# Fitting a minibinder to the surface of an aldolase

A protein surface made of loops and short stretches of strand poses an awkward chemical problem. Greasy side chains lie beside charged ones and exposed backbone, so a binder has to cover the nonpolar parts without stranding polar groups away from water. That was the problem on 4-hydroxy-4-methyl-2-oxoglutarate aldolase, the target for a helical minibinder of 69 residues.

Target sequence: MSATVFATTDIADDYGDAVYVLAPKFHSFGGVTRFCGPVKTLLAFEDNTKVRAAVEGKGDGQVLVVNGGASKRCALFGGNLAKLAADNGWAGIIINGCVRDTAELAGEQVGIKALAVHPRKSQKRDLGIYDVPVKFAGVRIYPGDWIYADEDGIILSPVKLDL

Starting binder: SDKLFKLFGISKEDFEDEEAKEKVESLFDIIGKNEEIMEIMVENSDVIKAIKNDAEKVEQLIKLVKLMQ

Nothing was measured in a lab: all structures and outcomes here were computed predictions.

In the starting model, binder helix 3 lay against the target's V132, P133, K135, R140 and Y142. Helix 4 ran along the target loop from R125 to Y130 and reached target L43 and F45. Each mutant was made from, and compared with, the best design so far, called the baseline. All replacements were in the binder.

1. The first mutant carried S45K, at a helix 3 serine with no lasting contact with the target. With this replacement made, predicted recognition continued essentially unaltered. The lysine found no partner either, which probably explains the indifference, although binder I51 settled against target I129. The starting design remained the baseline.

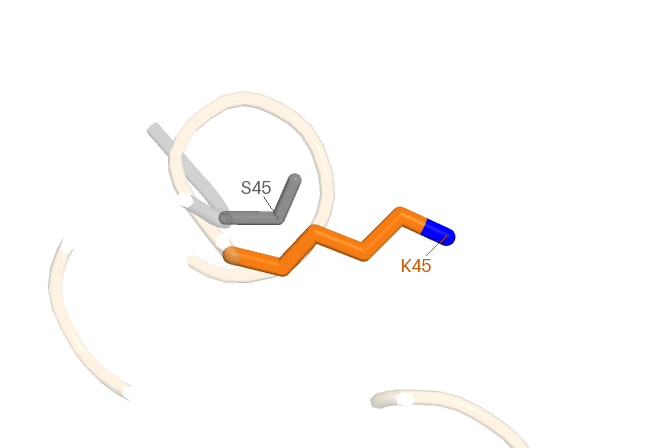
S45K, with the old side chain in gray and the new one in orange; target residues, blue in other close-ups, are too distant to appear. Here and below, any dashes link polar atoms that lie close in one sampled model; the description keeps to bonds found in a majority of the models.

2. I51Q put an amide in place of a helix 3 isoleucine that only grazed target I129 and V132. With it installed, the design proved a roughly equivalent binder in the model and was not kept. The glutamine rested against target L127, but the binder had docked differently, so this was no simple comparison of two side chains.

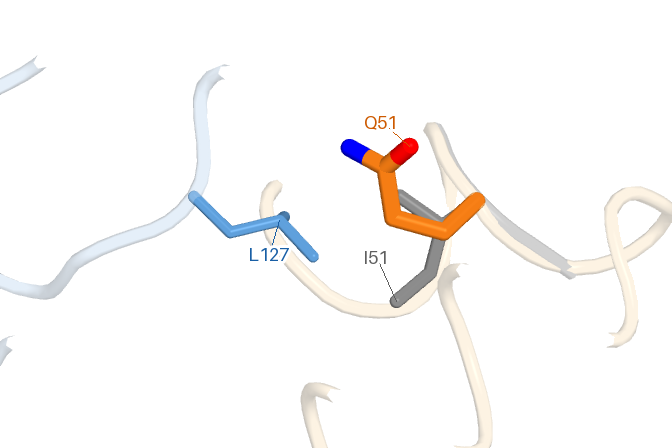
I51Q near target L127, with the old binder superimposed on the new pose.

3. E43K/Q60L/L61V/K63R altered both contacting helices. Binder E43 had formed a salt bridge with target K135, while binder Q60, L61 and K63 covered target L127 and I129, with Q60 also hydrogen-bonding to the backbone of target G128. The predicted outcome for binding was a steep decline, and no reliable docked arrangement emerged. Charge repulsion and a lost hydrogen bond were plausible causes, but the replacements could not be judged separately.

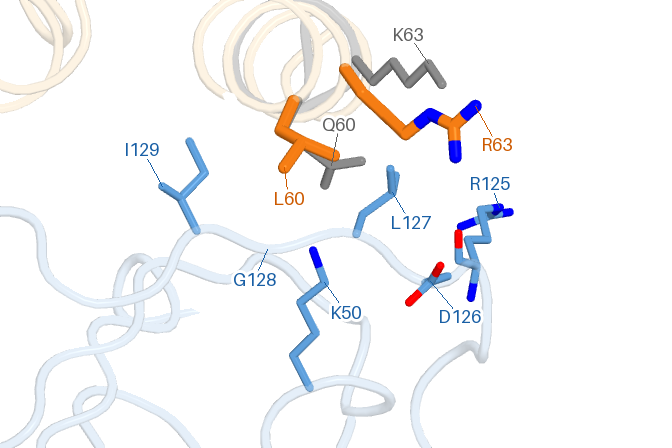
Q60L and K63R overlaid on the baseline pose, with target K50 and R125 through I129.

4. Q60N shortened the helix 4 glutamine that lay on target L127 and I129 and bonded to the G128 backbone. This mutant behaved as a compromised binder in the prediction. Asparagine merely brushed the loop, and binder L64 lost contact with target L43. The same amide, on a chain one carbon shorter, apparently could not reach its partner.

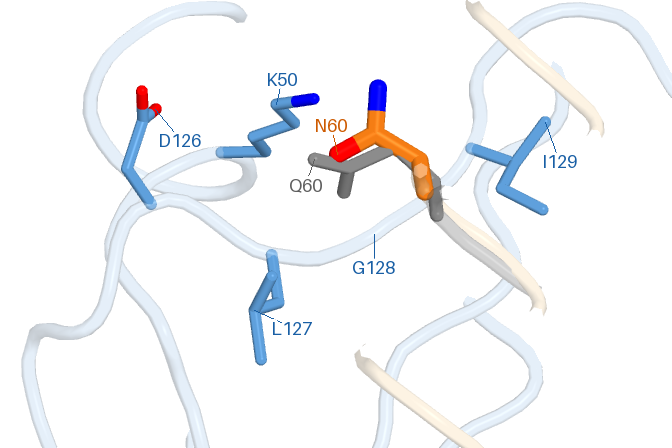
Q60N beside target K50 and D126 through I129.

5. D46E/Q60L/L67Y/M68N changed that glutamine along with three other contacts. Binder D46 had engaged target P133, R140 and Y142, binder L67 had leaned on target R125 and L127, and binder M68 had met target F45. The mutant's predicted binding fell far below the baseline's, and its position on the target was uncertain. Given Q60N, losing the glutamine was a reasonable suspect, though an unproven one.

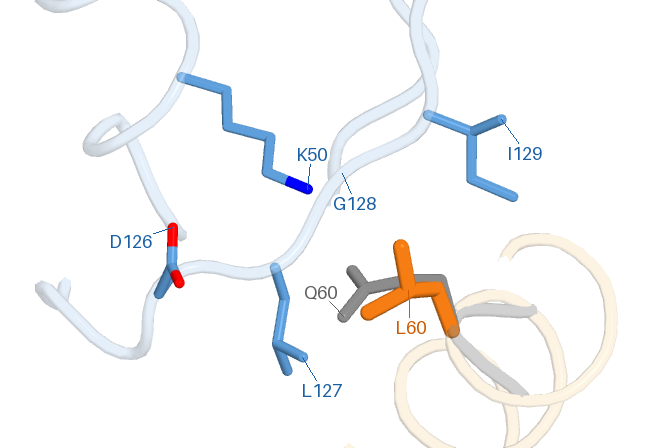
Q60L overlaid on the baseline pose, with target K50 and D126 through I129.

6. M68A trimmed the methionine that touched target F45 from the end of helix 4. Modelled recognition of the target stayed about the same, and the baseline was retained. Alanine made no persistent contact, suggesting that the methionine's meeting with the aromatic ring contributed little.

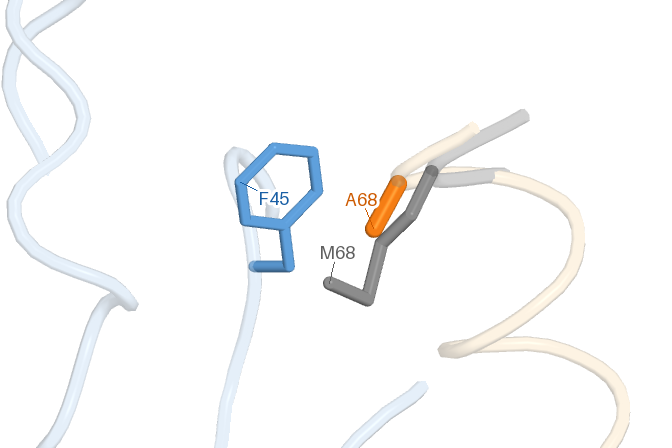
M68A and target F45.

7. N44Q/D46F/L61N/M68D came next. Binder N44 had skimmed target N67 and K135, D46 had paired with target R140, and L61 and M68 had touched target I129 and F45, respectively. With these replacements installed, the design was predicted to be a far inferior binder, and it could not be placed with confidence. Removing a salt bridge while setting polar groups against greasy ones may have been too costly, but no single replacement could be blamed.

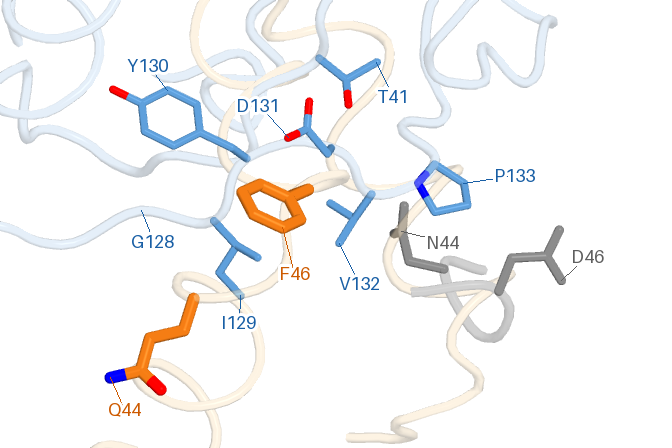
N44Q and D46F overlaid on the baseline pose, with target T41 and G128 through P133.

8. V47I/Q60T/K63E/L67K enlarged a helix 3 valine that touched target V132 and replaced three helix 4 residues gathered around target L127. The result was a large decline in computed binding, with no trustworthy contacts to inspect. Threonine may have fallen short of the target backbone, or isoleucine may have crowded the interface. The two charge changes further clouded the cause.

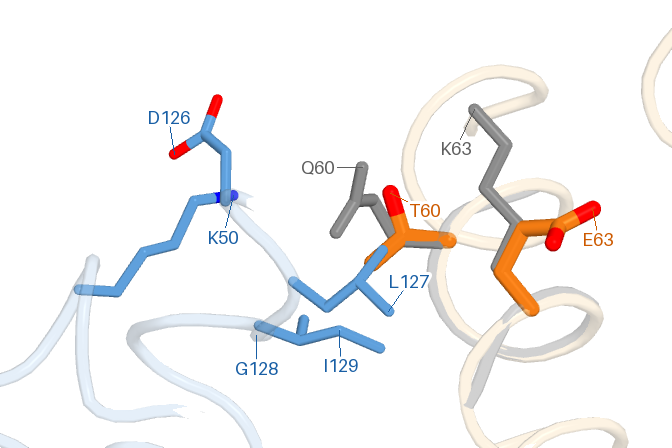
Q60T and K63E with target K50 and D126 through I129.

9. L61I exchanged the helix 4 leucine resting on target I129 for its isomer. The mutant behaved as a weaker binder in the model. Isoleucine still reached I129, but binder L64 no longer did, and binder K57 lost its hydrogen bond to the backbone of target Y130. Branching closer to the main chain probably disturbed the neighbors' fit.

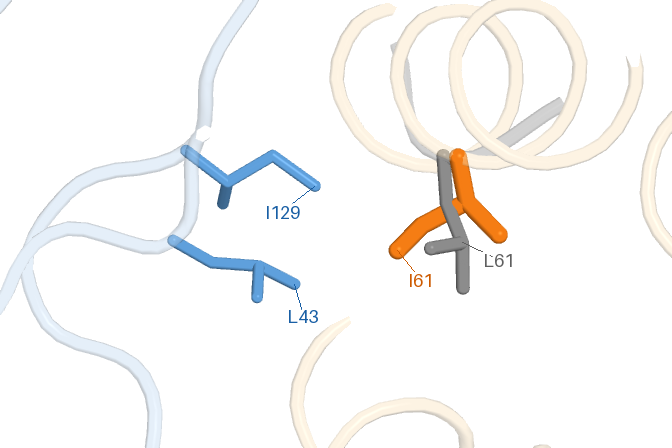
L61I with target L43 and I129.

10. K6E/I40Y/N44Q/S45K changed one position in helix 1 and three in helix 3. Of the old residues, only N44 had even a light touch on the target, at N67 and K135. This mutant outperformed the baseline in predicted binding and took its place. Binder Q44 lay against target K135 and hydrogen-bonded to its backbone, while Y40 brushed target L43, N67 and G69. Binder I51 and L64 gained contacts with target I129 and F45, respectively. Since E6 and K45 found no partners, and S45K alone had been neutral, the longer amide and the aromatic ring were the likelier contributors.

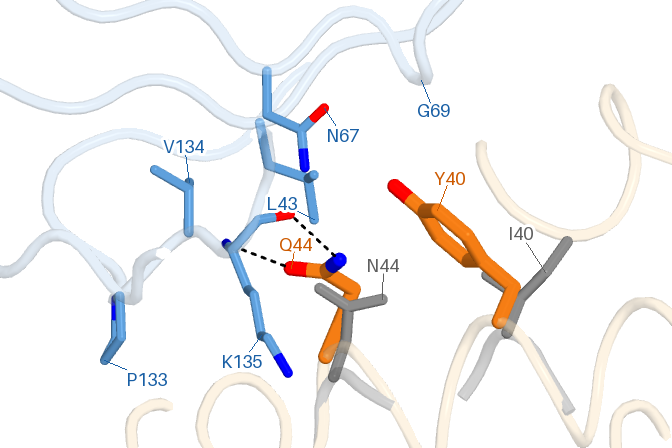
N44Q and I40Y with target L43, N67, G69 and P133 through K135.

11. L61R, made on this new baseline, put arginine where leucine had covered target I129. Predicted recognition deteriorated sharply, and the model found no convincing way to dock the binder. A long, charged side chain was presumably a poor match for this nonpolar spot, where it would have to give up water.

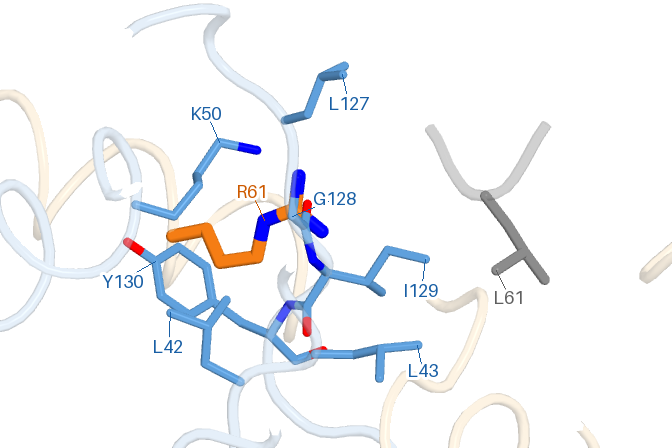
L61R overlaid on the baseline pose, with target L42, L43, K50 and L127 through Y130.

12. V47F introduced an aromatic ring at the helix 3 valine, which in this baseline touched target L43. With phenylalanine installed, the design proved a much poorer binder in the prediction and had no dependable placement. Both residues are hydrophobic, so size was the likely trouble: the ring may have held the helix off the surface.

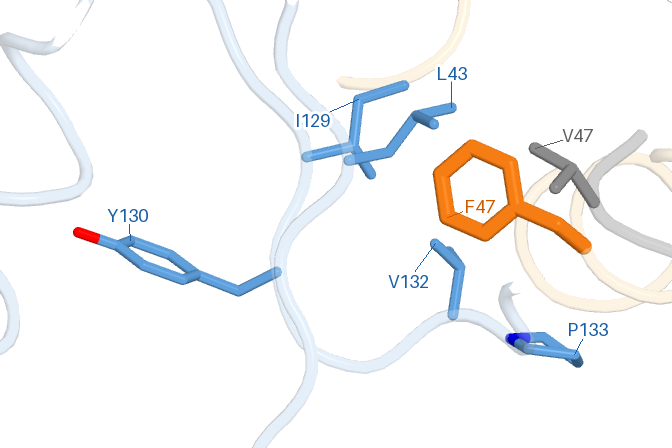
V47F overlaid on the baseline pose, with target L43, I129, Y130, V132 and P133.

13. L67N made a polar residue of the helix 4 leucine lying against target R125 and L127. The outcome was no real change in expected binding, and leucine stayed. The asparagine kept the L127 contact and hydrogen-bonded to target R125 and the backbone of target F45. Those gains may have been offset elsewhere, as binder D46 lost its bond to target Y142 and binder I51 left target I129.

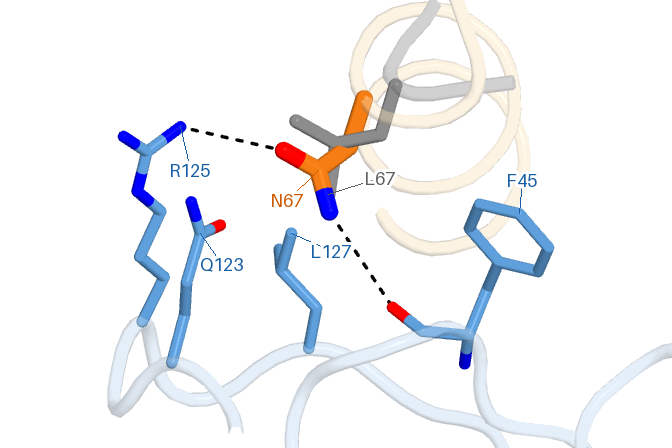
L67N with target F45, Q123, R125 and L127.

14. L64R replaced the helix 4 leucine nestled among target L43, A44 and F45. In the model, this mutant behaved as a severely compromised binder, without a credible bound arrangement. As at binder position 61, the probable cause was a bulky, charged group pushed into a hydrophobic patch.

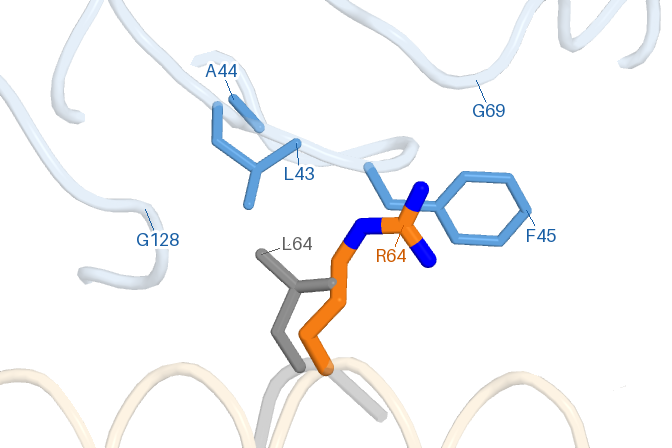
L64R with target L43, A44, F45, G69 and G128.

15. E43M/D46V/Q60V/M68L made three polar positions greasy and swapped the methionine beside target F45. Binder E43 had contacted target K135 and R140, D46 had bonded to target R140 and Y142, and Q60 had hydrogen-bonded to target K50 and the D126 and G128 backbone. The mutant underperformed the baseline in predicted binding and docked differently. Binder M43 and V46 held no steady contacts, V60 touched target L127, and L68 lay on target L43 and V132. The lost polar interactions may have helped to set the binder's orientation.

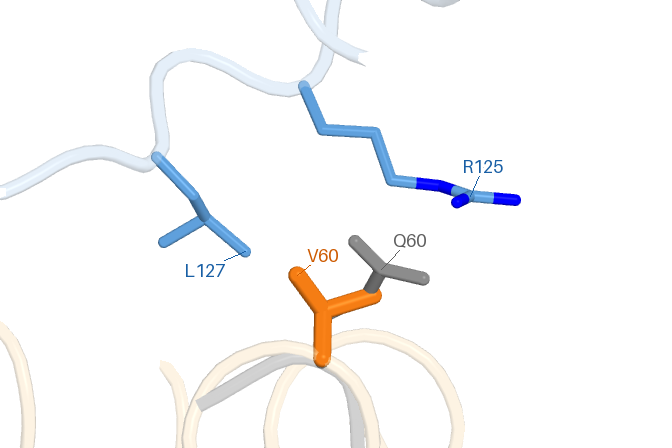
Q60V with target R125 and L127, the old binder superimposed on the new pose.

16. D46E lengthened the helix 3 aspartate that touched target P133, formed a salt bridge with R140 and hydrogen-bonded to Y142. With this replacement made, predicted recognition improved, and the mutant became the baseline. Glutamate lay against P133 and R140 without either polar bond, while binder Y40 settled onto target G69. The extra carbon may have let the helix seat better, though the contacts did not fully explain the gain. The same replacement had been part of mutant 5, a reminder that a group's result can mislead about its members.

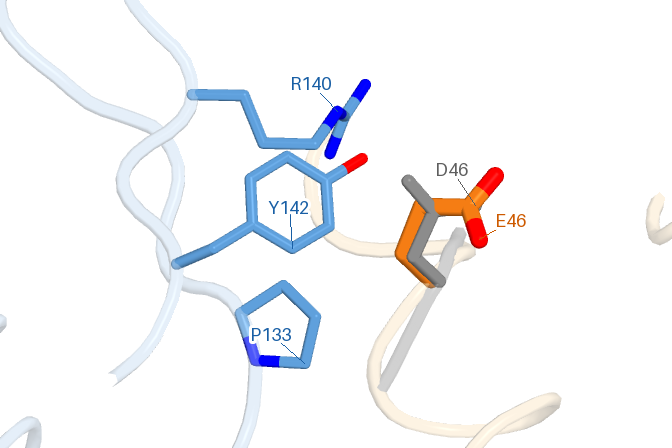
D46E with target P133, R140 and Y142.

17. Y40I restored the original isoleucine where the helix 3 tyrosine now rested on target G69. With it installed, the design was computed to be a far inferior binder. Isoleucine had no stable contact, and binder L64 shifted from target F45 to I129. A regained salt bridge between binder E43 and target K135 did not compensate. This reversion isolated the tyrosine's value in this baseline, probably because a broad ring can reach and cover the surface that a glycine leaves open.

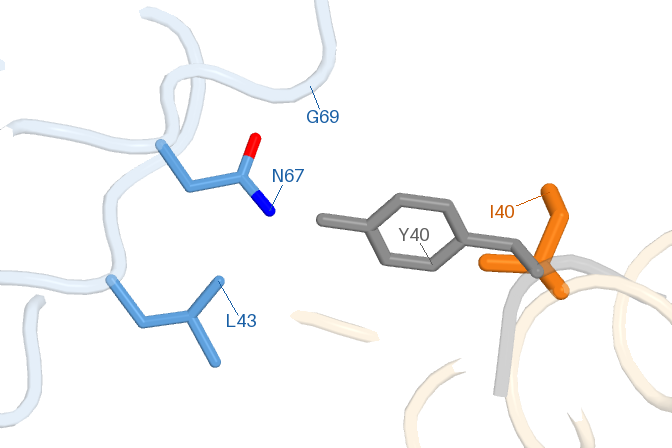
Y40I with target L43, N67 and G69.

18. V47A shrank the helix 3 valine that sat against target L43 and V132. The predicted outcome for binding was an improvement, and the replacement was kept. Alanine retained only the V132 contact, while binder Q60 came off target I129 and binder L64 came off target L43. Lost contacts hardly explain a gain, but together with V47F the result suggested a tight space that suited a small side chain.

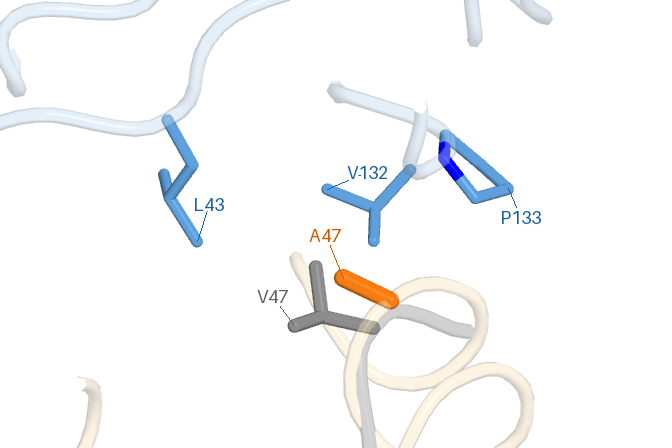
V47A with target L43, V132 and P133.

The best design overall was mutant 18, which carried K6E/I40Y/N44Q/S45K/D46E/V47A relative to the start. Its predicted binding was far better than the starting design's, and its interface was modelled with confidence.

Final binder: SDKLFELFGISKEDFEDEEAKEKVESLFDIIGKNEEIMEYMVEQKEAIKAIKNDAEKVEQLIKLVKLMQ

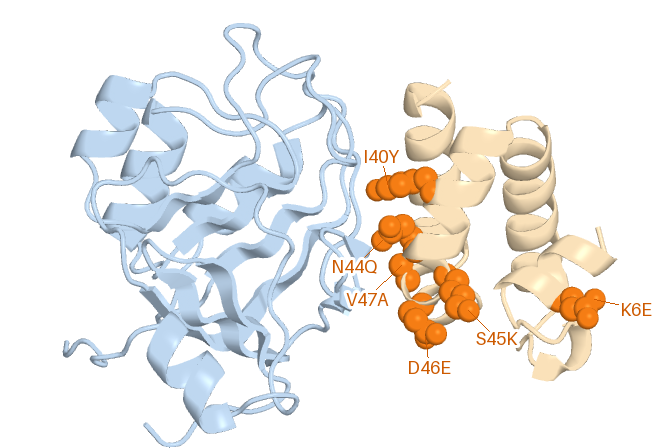
The final complex, with the target in pale blue, the binder in pale orange and side chains that differ from the start as orange spheres.

On binder helix 3, the predictions favored tyrosine at 40, which in the final model covered target G69 and hydrogen-bonded to target N67. They preferred glutamate to aspartate at 46, against target P133 and R140, and a small alanine at 47, against target V132. Glutamine at 44 bonded to target N67 and the K135 backbone, although its contribution was never tested alone.

On helix 4, they favored glutamine at 60, long enough to reach target K50 and the G128 backbone, and leucines at 61 and 64 for the hydrophobic surface of target I129, A44 and F45. Binder positions 45, 51, 67 and 68 each tolerated the one replacement tried there alone. The predictions argued against arginine at 61 or 64, isoleucine at 40 or 61, a large ring at 47, a shorter side chain at 60, and trading several polar contacts for greasy ones at once.